Side-chain swaps in a minibinder against a GNAT family acetyltransferase

The target is a GNAT family acetyltransferase from Bacillota, with the sequence: MEDNMESIHESKNKFYIGVNEDEPIGLLNYHIEKDNLVIEHVYVTKALRGQELGVKLVERAVTYARENKLKIISNCSYADKVLTENNVYQDVL

The starting design is a minibinder of 64 residues: NYYEKSVISEKASPFIRLIIRIFLKMRRTGEYYKLSKEERDTLFRIAEKWYKEGYLKRPPSLLQ

Modelled complex:
Amino acid sequence: MEDNMESIHESKNKFYIGVNEDEPIGLLNYHIEKDNLVIEHVYVTKALRGQELGVKLVERAVTYARENKLKIISNCSYADKVLTENNVYQDVL
Amino acid sequence: NYYEKSVISEKASPFIRLIIRIFLKMRRTGEYYKLSKEERDTLFRIAEKWYKEGYLKRPPSLLQ
């Protein structure tokens, strides 16, 4: 049921949807700073905006943070909005 | 619709099915052909990948 994560791939400091990391239809860039996953940017190709792909990328980062006992800091207004609009992400904020 | 059911595998997750539907709709409406070459190629290549993985029943070269 929750196979969405299998479609979102991890490479160095990225989560992406696409054939490879250089040709994404969706991309979340991050870095690790101490015990924080710092979200830098969320990109979704224009043709697919408004279809919650960005939300899925942020959720993938939340899963990664939970698995690695990290907190999330967002330098991206989109990701910040996704993370703060619902209480479900409080455990990583 | 019936065409989408004929080309999208039930194996595909709801997430993959959604993206494929958008891809098919853009091609059907002509919006796909208004995208930049880079955007078209990126979408075409992921559709090829998903055909090879069994989420599409036909390669994108054979889709409308």
């Amino acid at each position: 049921m929750e196979d969405n994560m299998e479609s979102i791939h991890e490479s160095k400091n990225k989560f992406y949807i696409g054939v490879n990391e250089d040709e994404p239809i969706g991309l979340l860039n991050y870095h690790i700073e101490k015990d924080n996953l710092v979200i830098e940017h969320v990109y979704v190709t224009k043709a697919l905006r408004g279809q919650e792909l960005g939300v899925k990328l942020v959720e993938r980062a939340v899963t990664y943070a939970r698995e690695n006992k990290l907190k999330i800091i967002s330098n991206c207004s989109y990701a910040d909005k996704v993370l703060t609009e619902n209480n479900v992400y409080q455990d990583v904020l | 619709n019936y065409y989408e059911k004929s080309v999208i595998s039930e194996k595909a997750s709801p997430f993959i099915r959604l993206i494929i539907r958008i891809f098919l709709k853009m091609r059907r409406t002509g919006e796909y052909y208004k995208l930049s070459k880079e955007e078209r190629d990126t979408l075409f290549r992921i559709a090829e990948k998903w055909y090879k993985e069994g989420y599409l029943k036909r390669p994108p070269s054979l889709l409308q």

The site on the target includes strand residues I17, G18, V19, E23, P24 and I25, a loop carrying T45, K46, A47, L48 and Q51, and helical residues N4, S7, L53 and K56. It mixes hydrophobic side chains with polar and charged ones, and the binder faces it mainly with its second and third helices. All structures and binding effects described here are predicted by computation, and none is measured. Each variant is compared with the working design, meaning the best design so far, which at first is the starting sequence.

The first variant carries T42->Y in the binder's third helix, where the threonine rests against target E23. The result is a predicted loss, and T42 stays. The variant cannot be placed reliably on the target, so its contacts are unknown, but an aromatic ring may be too bulky for the space beside the target's strands.

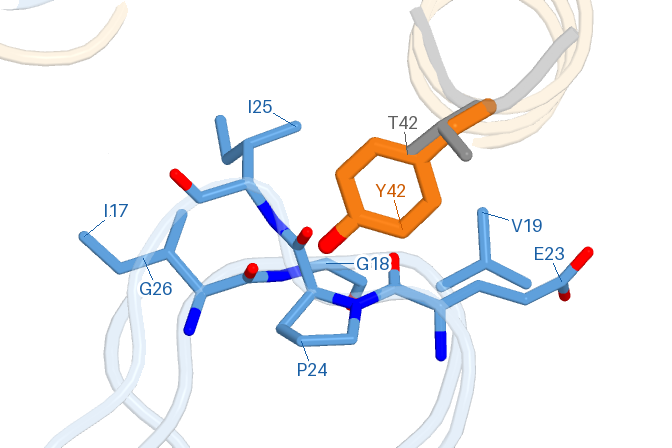
T42->Y is overlaid on the earlier design's pose near target E23, P24 and I25, with the old side chain gray, the new one orange and target residues blue. Dashes in these pictures mark polar contacts in a single prediction; the text follows the consensus of the predictions, so the two can differ.

In the same helix, E39->P replaces a glutamate that only grazes target T45 and K46. This swap also gives a predicted loss and is set aside. No dependable model of the complex emerges. Proline lacks the backbone NH used in helical hydrogen bonding, and it removes a negative charge near target K46, so either effect could be responsible.

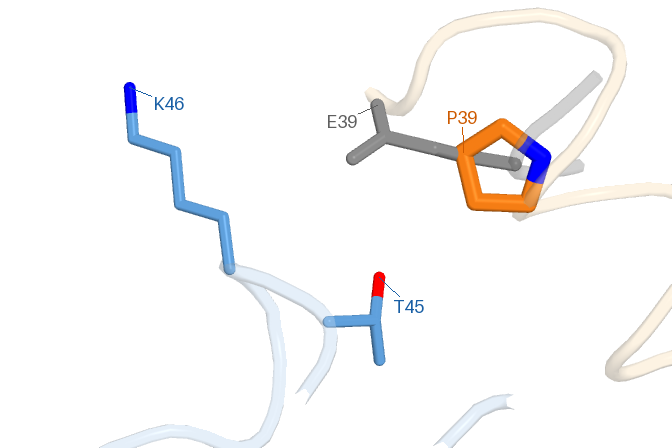
E39->P is shown beside target T45 and K46.

Binder R45 forms a salt bridge with target E23, and R45->N puts a shorter, neutral side chain in its place. Predicted binding is essentially unchanged, and the working design keeps R45. The asparagine makes only glancing contact with target V19 and E23, while binder T42 loses its packing against E23. The salt bridge therefore seems dispensable, at least with a small polar replacement.

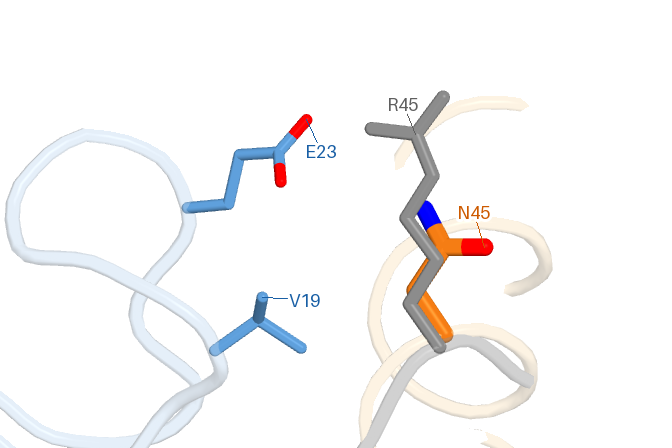
R45->N is shown with target V19 and E23.

One turn along the helix, K49->M alters a lysine that lies against target V19. A predicted loss follows, so the lysine remains. How the variant would sit on the target is uncertain. Methionine offers a similarly long chain without the amino group, which suggests that the lysine's charge or hydrogen bonding matters in addition to its packing.

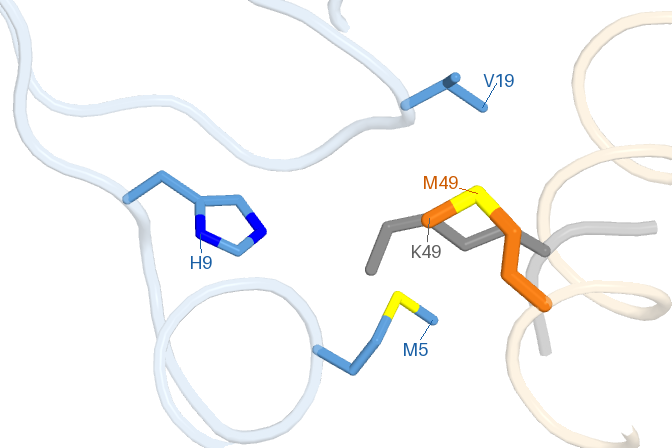
K49->M appears alongside target M5, H9 and V19.

In the binder's second helix, I19->F changes a residue that contacts target I25 and L53. The variant shows a predicted loss and is dropped. It has no trustworthy bound arrangement to inspect. Since both side chains are hydrophobic, the likelier difficulty is shape, with a broad, flat ring fitting poorly against these aliphatic residues.

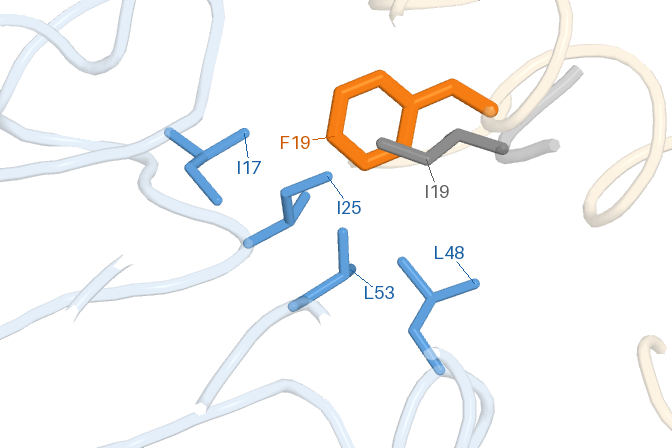
I19->F is shown among target I17, I25, L48 and L53.

The swap R45->M returns to the arginine paired with target E23. This time the outcome is a predicted loss, and R45 is again retained. The modelled complex is too uncertain to supply contacts. Removal of the salt bridge is an insufficient explanation, because asparagine is tolerated without it. More plausibly, this position beside a carboxylate prefers a polar side chain.

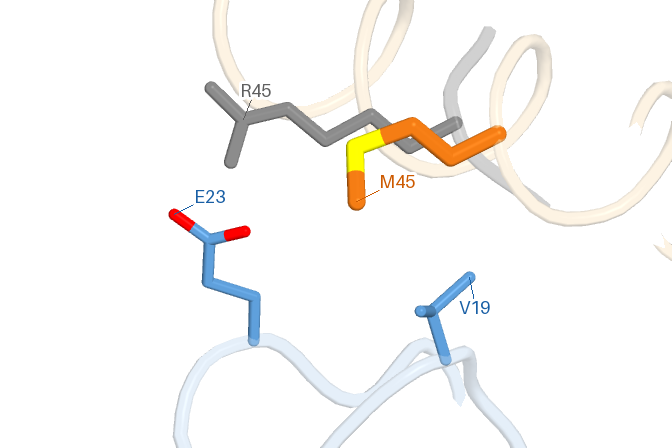
R45->M is drawn next to target V19 and E23.

With E39->R, the binder's charge is reversed at its light contact with target T45 and K46. The prediction is a loss, leaving E39 in place. No reliable binding geometry is obtained, although repulsion from target K46 is a reasonable guess. Both proline and arginine fall short here, so the glutamate itself may contribute more than its sparse contacts imply.

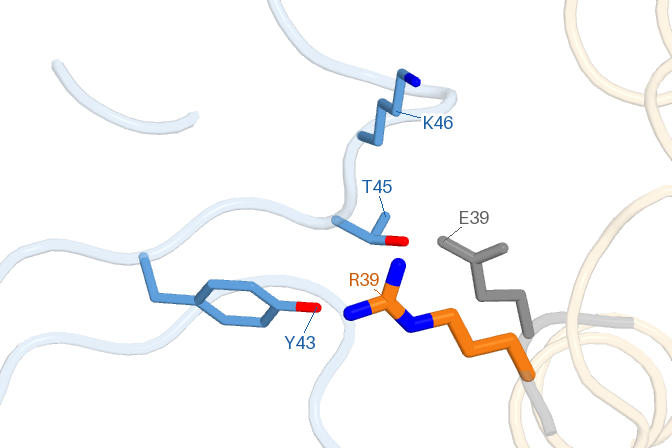
E39->R is shown near target Y43, T45 and K46.

Binder I22, in the second helix, sits against target L48 and Q51, and I22->E makes it acidic. This brings a predicted loss and is not carried forward. The variant's position on the target is unresolved. A carboxylate is costly to withdraw from water and would probably make a poor partner for the hydrocarbon side chain of L48.

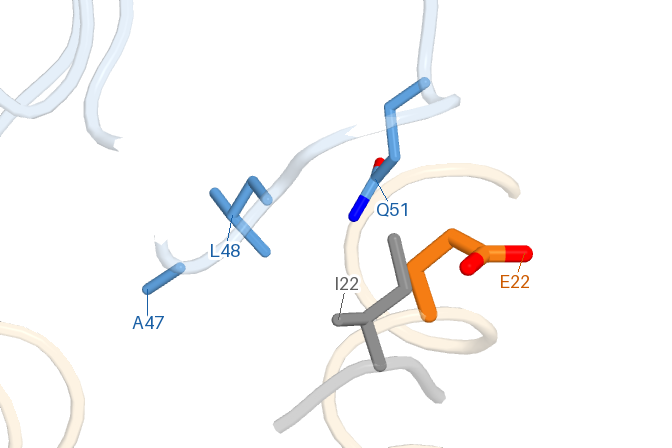
I22->E appears with target A47, L48 and Q51.

The swap T42->L revisits the threonine that rests on target E23. It yields a predicted gain, and L42 enters the working design. Leucine keeps the E23 contact, and new interactions appear elsewhere: binder F15 meets target I8, binder E39 hydrogen bonds to the backbone of target A47, and binder L43 reaches target L48. Leucine favors a helix more than threonine does and is smaller than tyrosine, so it may help the whole binder settle onto the site.

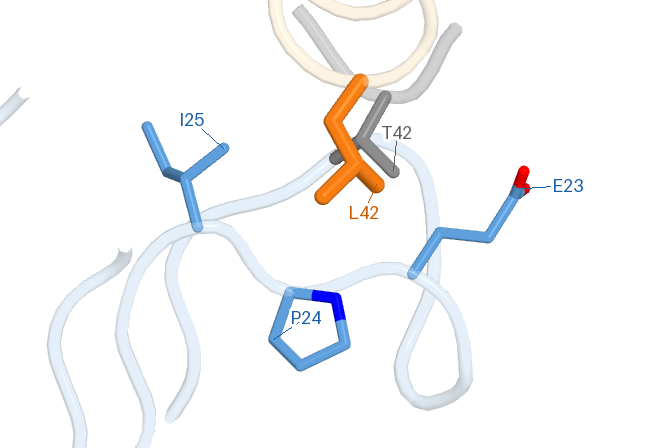
T42->L is shown against target E23, P24 and I25.

Near the beginning of the second helix, P14->Q replaces a proline that has no persistent contact with the target. The swap is neutral in the prediction, and P14 stays. Glutamine likewise finds no lasting partner, while contacts of binder I16 with target S7 and binder I46 with target I25 disappear. Position 14 probably contributes little directly to the interface.

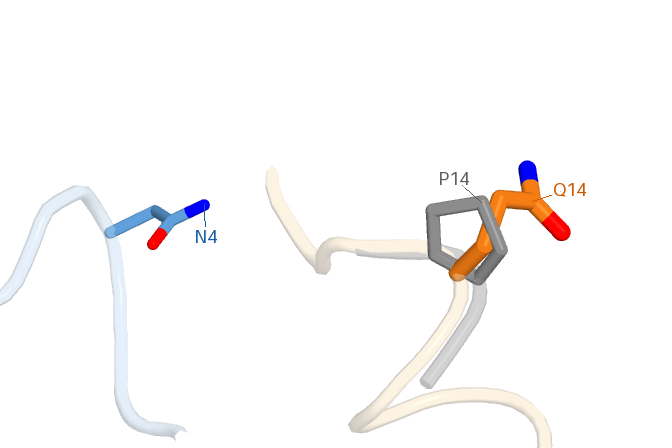
P14->Q is drawn with target N4.

Farther along that helix, M26->W enlarges a residue that leans on target A47. The predicted loss is large, and methionine is kept. No credible bound model is available for the variant. A flexible methionine can adapt to the target's loop, whereas a rigid indole may not fit without displacing the binder.

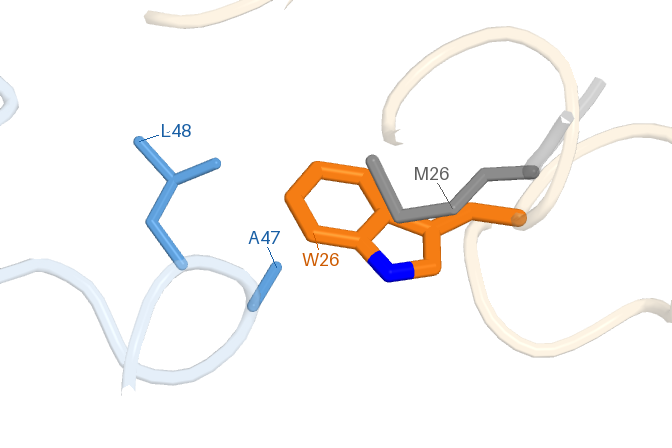
M26->W is shown beside target A47 and L48.

In the working design, I46 of the third helix touches target I17, G18 and I25, and I46->Y introduces an aromatic ring there. This variant suffers a large predicted loss and is discarded. Its contacts cannot be assigned with confidence. Because G18 has no side chain, the helix probably lies close to the target's backbone here, leaving little room for tyrosine.

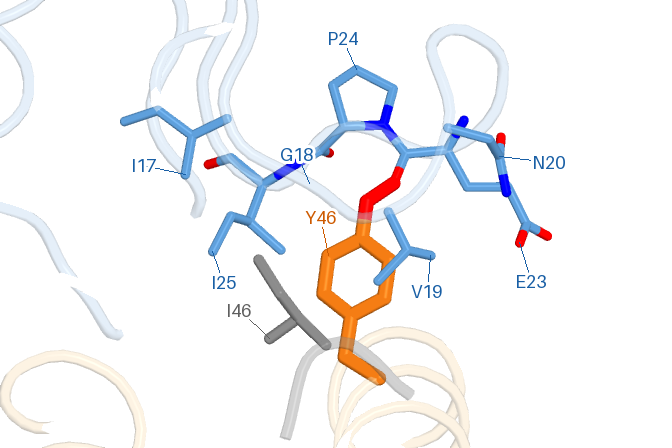
I46->Y appears with target residues including I17, G18, V19 and I25.

At the same position, I46->T exchanges the isoleucine on target I17, G18 and I25 for a smaller, polar residue. A predicted gain results, and T46 joins L42 in the working design. Threonine touches only I25, but binder L42 now reaches target P24, and binder K49 hydrogen bonds to the backbone of target G18 and V19. Binder F15 gives up its contact with target I8. Taken with the tyrosine result, this suggests that less bulk at position 46 lets neighboring residues approach the strands.

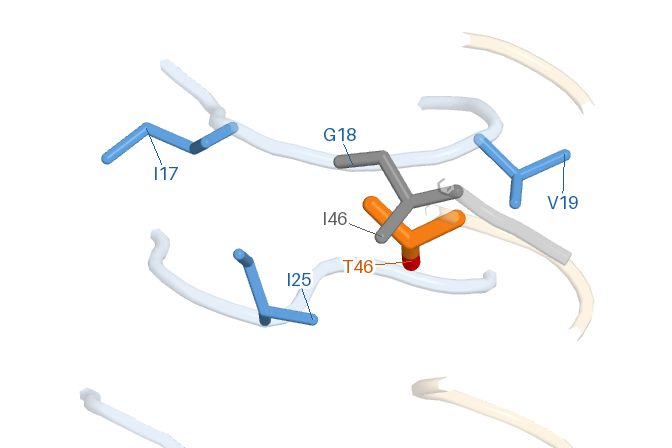
I46->T is shown with target I17, G18, V19 and I25.

Binder F15, in the second helix, spans target N4, S7, I17, L53 and K56, and F15->I trades its ring for a branched aliphatic chain. The outcome is a predicted gain, so I15 is adopted. The new residue makes a backbone hydrogen bond to N4 and contacts N4, S7, I8 and K56, no longer reaching I17 or L53. Elsewhere, binder T46 loses target I25, and binder K49 loses its hydrogen bonds to target G18 and V19. A better fit around target N4 to I8 may outweigh these lost contacts.

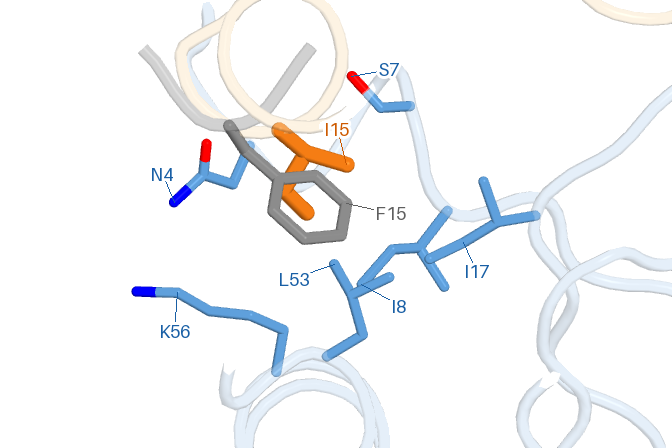
F15->I is drawn among target N4, S7, I8, I17, L53 and K56.

The swap L42->M changes the leucine that now covers target E23, P24 and I25. It produces a predicted loss, and the working design retains L42. Methionine contacts only I25. Its unbranched chain seems to cover this surface less well, and the threonine and tyrosine results also fit a preference for leucine's size and shape.

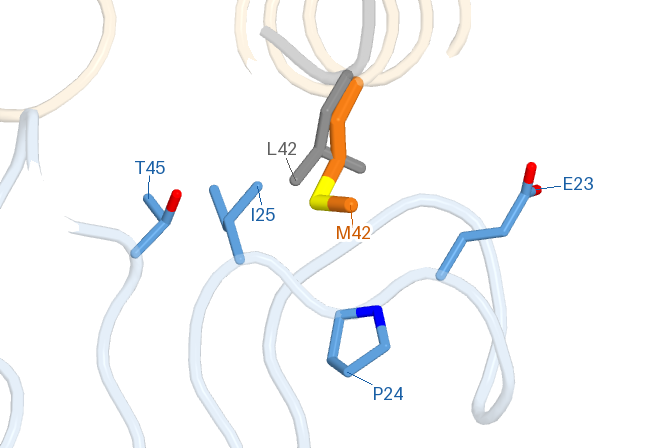
L42->M is shown near target E23, P24, I25 and T45.

In the loop before the binder's second helix, S13->L replaces a serine that hydrogen bonds to target S7. The variant registers a predicted loss, so serine stays. Leucine touches S7 but has no hydroxyl to preserve the bond, and binder I15 loses its own contact with S7. The larger side chain probably both removes a useful polar interaction and crowds its neighbor.

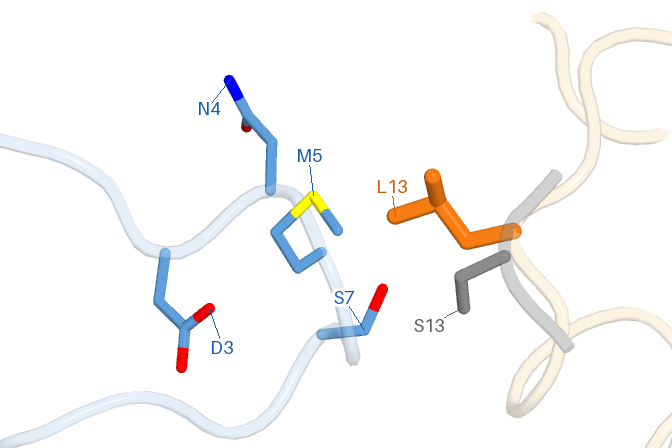
S13->L appears beside target D3, N4, M5 and S7.

The best design overall carries F15->I/T42->L/I46->T. It shows a large predicted gain over the start, and its interface is modelled with confidence. Its sequence is: NYYEKSVISEKASPIIRLIIRIFLKMRRTGEYYKLSKEERDLLFRTAEKWYKEGYLKRPPSLLQ

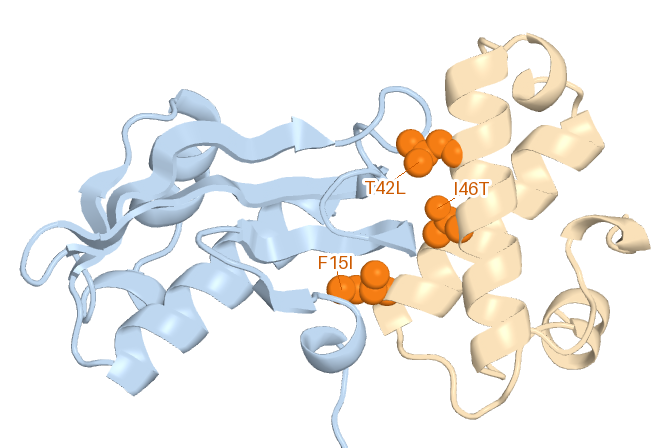
The whole final complex shows the target in pale blue and the binder in pale orange, with side chains that differ from the start as orange spheres.

Against this target, the predictions favor an aliphatic face on the binder's second helix. I15 lies against target N4, S7, I8 and K56, I19 against target I25, L48 and L53, I22 against target L48 and Q51, and M26 against target A47. On the third helix they favor leucine at position 42, covering target E23 to I25, and a small residue such as threonine at 46, even though it ends with no steady contact of its own. Binder I16, L35, L43 and W50 add packing on target S7, A47, L48 and I17, respectively, but no variant tests them.

Around this hydrophobic center, the predictions favor polar binder residues: serine at 13 to hydrogen bond with target S7, glutamate at 39 to hydrogen bond with the target loop from T45 to A47, and lysine at 49 over target V19. At 45, facing target E23, arginine and asparagine fare about equally. The swaps to avoid, as predicted losses, are aromatic rings at binder positions 19 and 42 and especially at 26 and 46, an acid at 22, proline or arginine at 39, and hydrophobic replacements at 13, 45 and 49.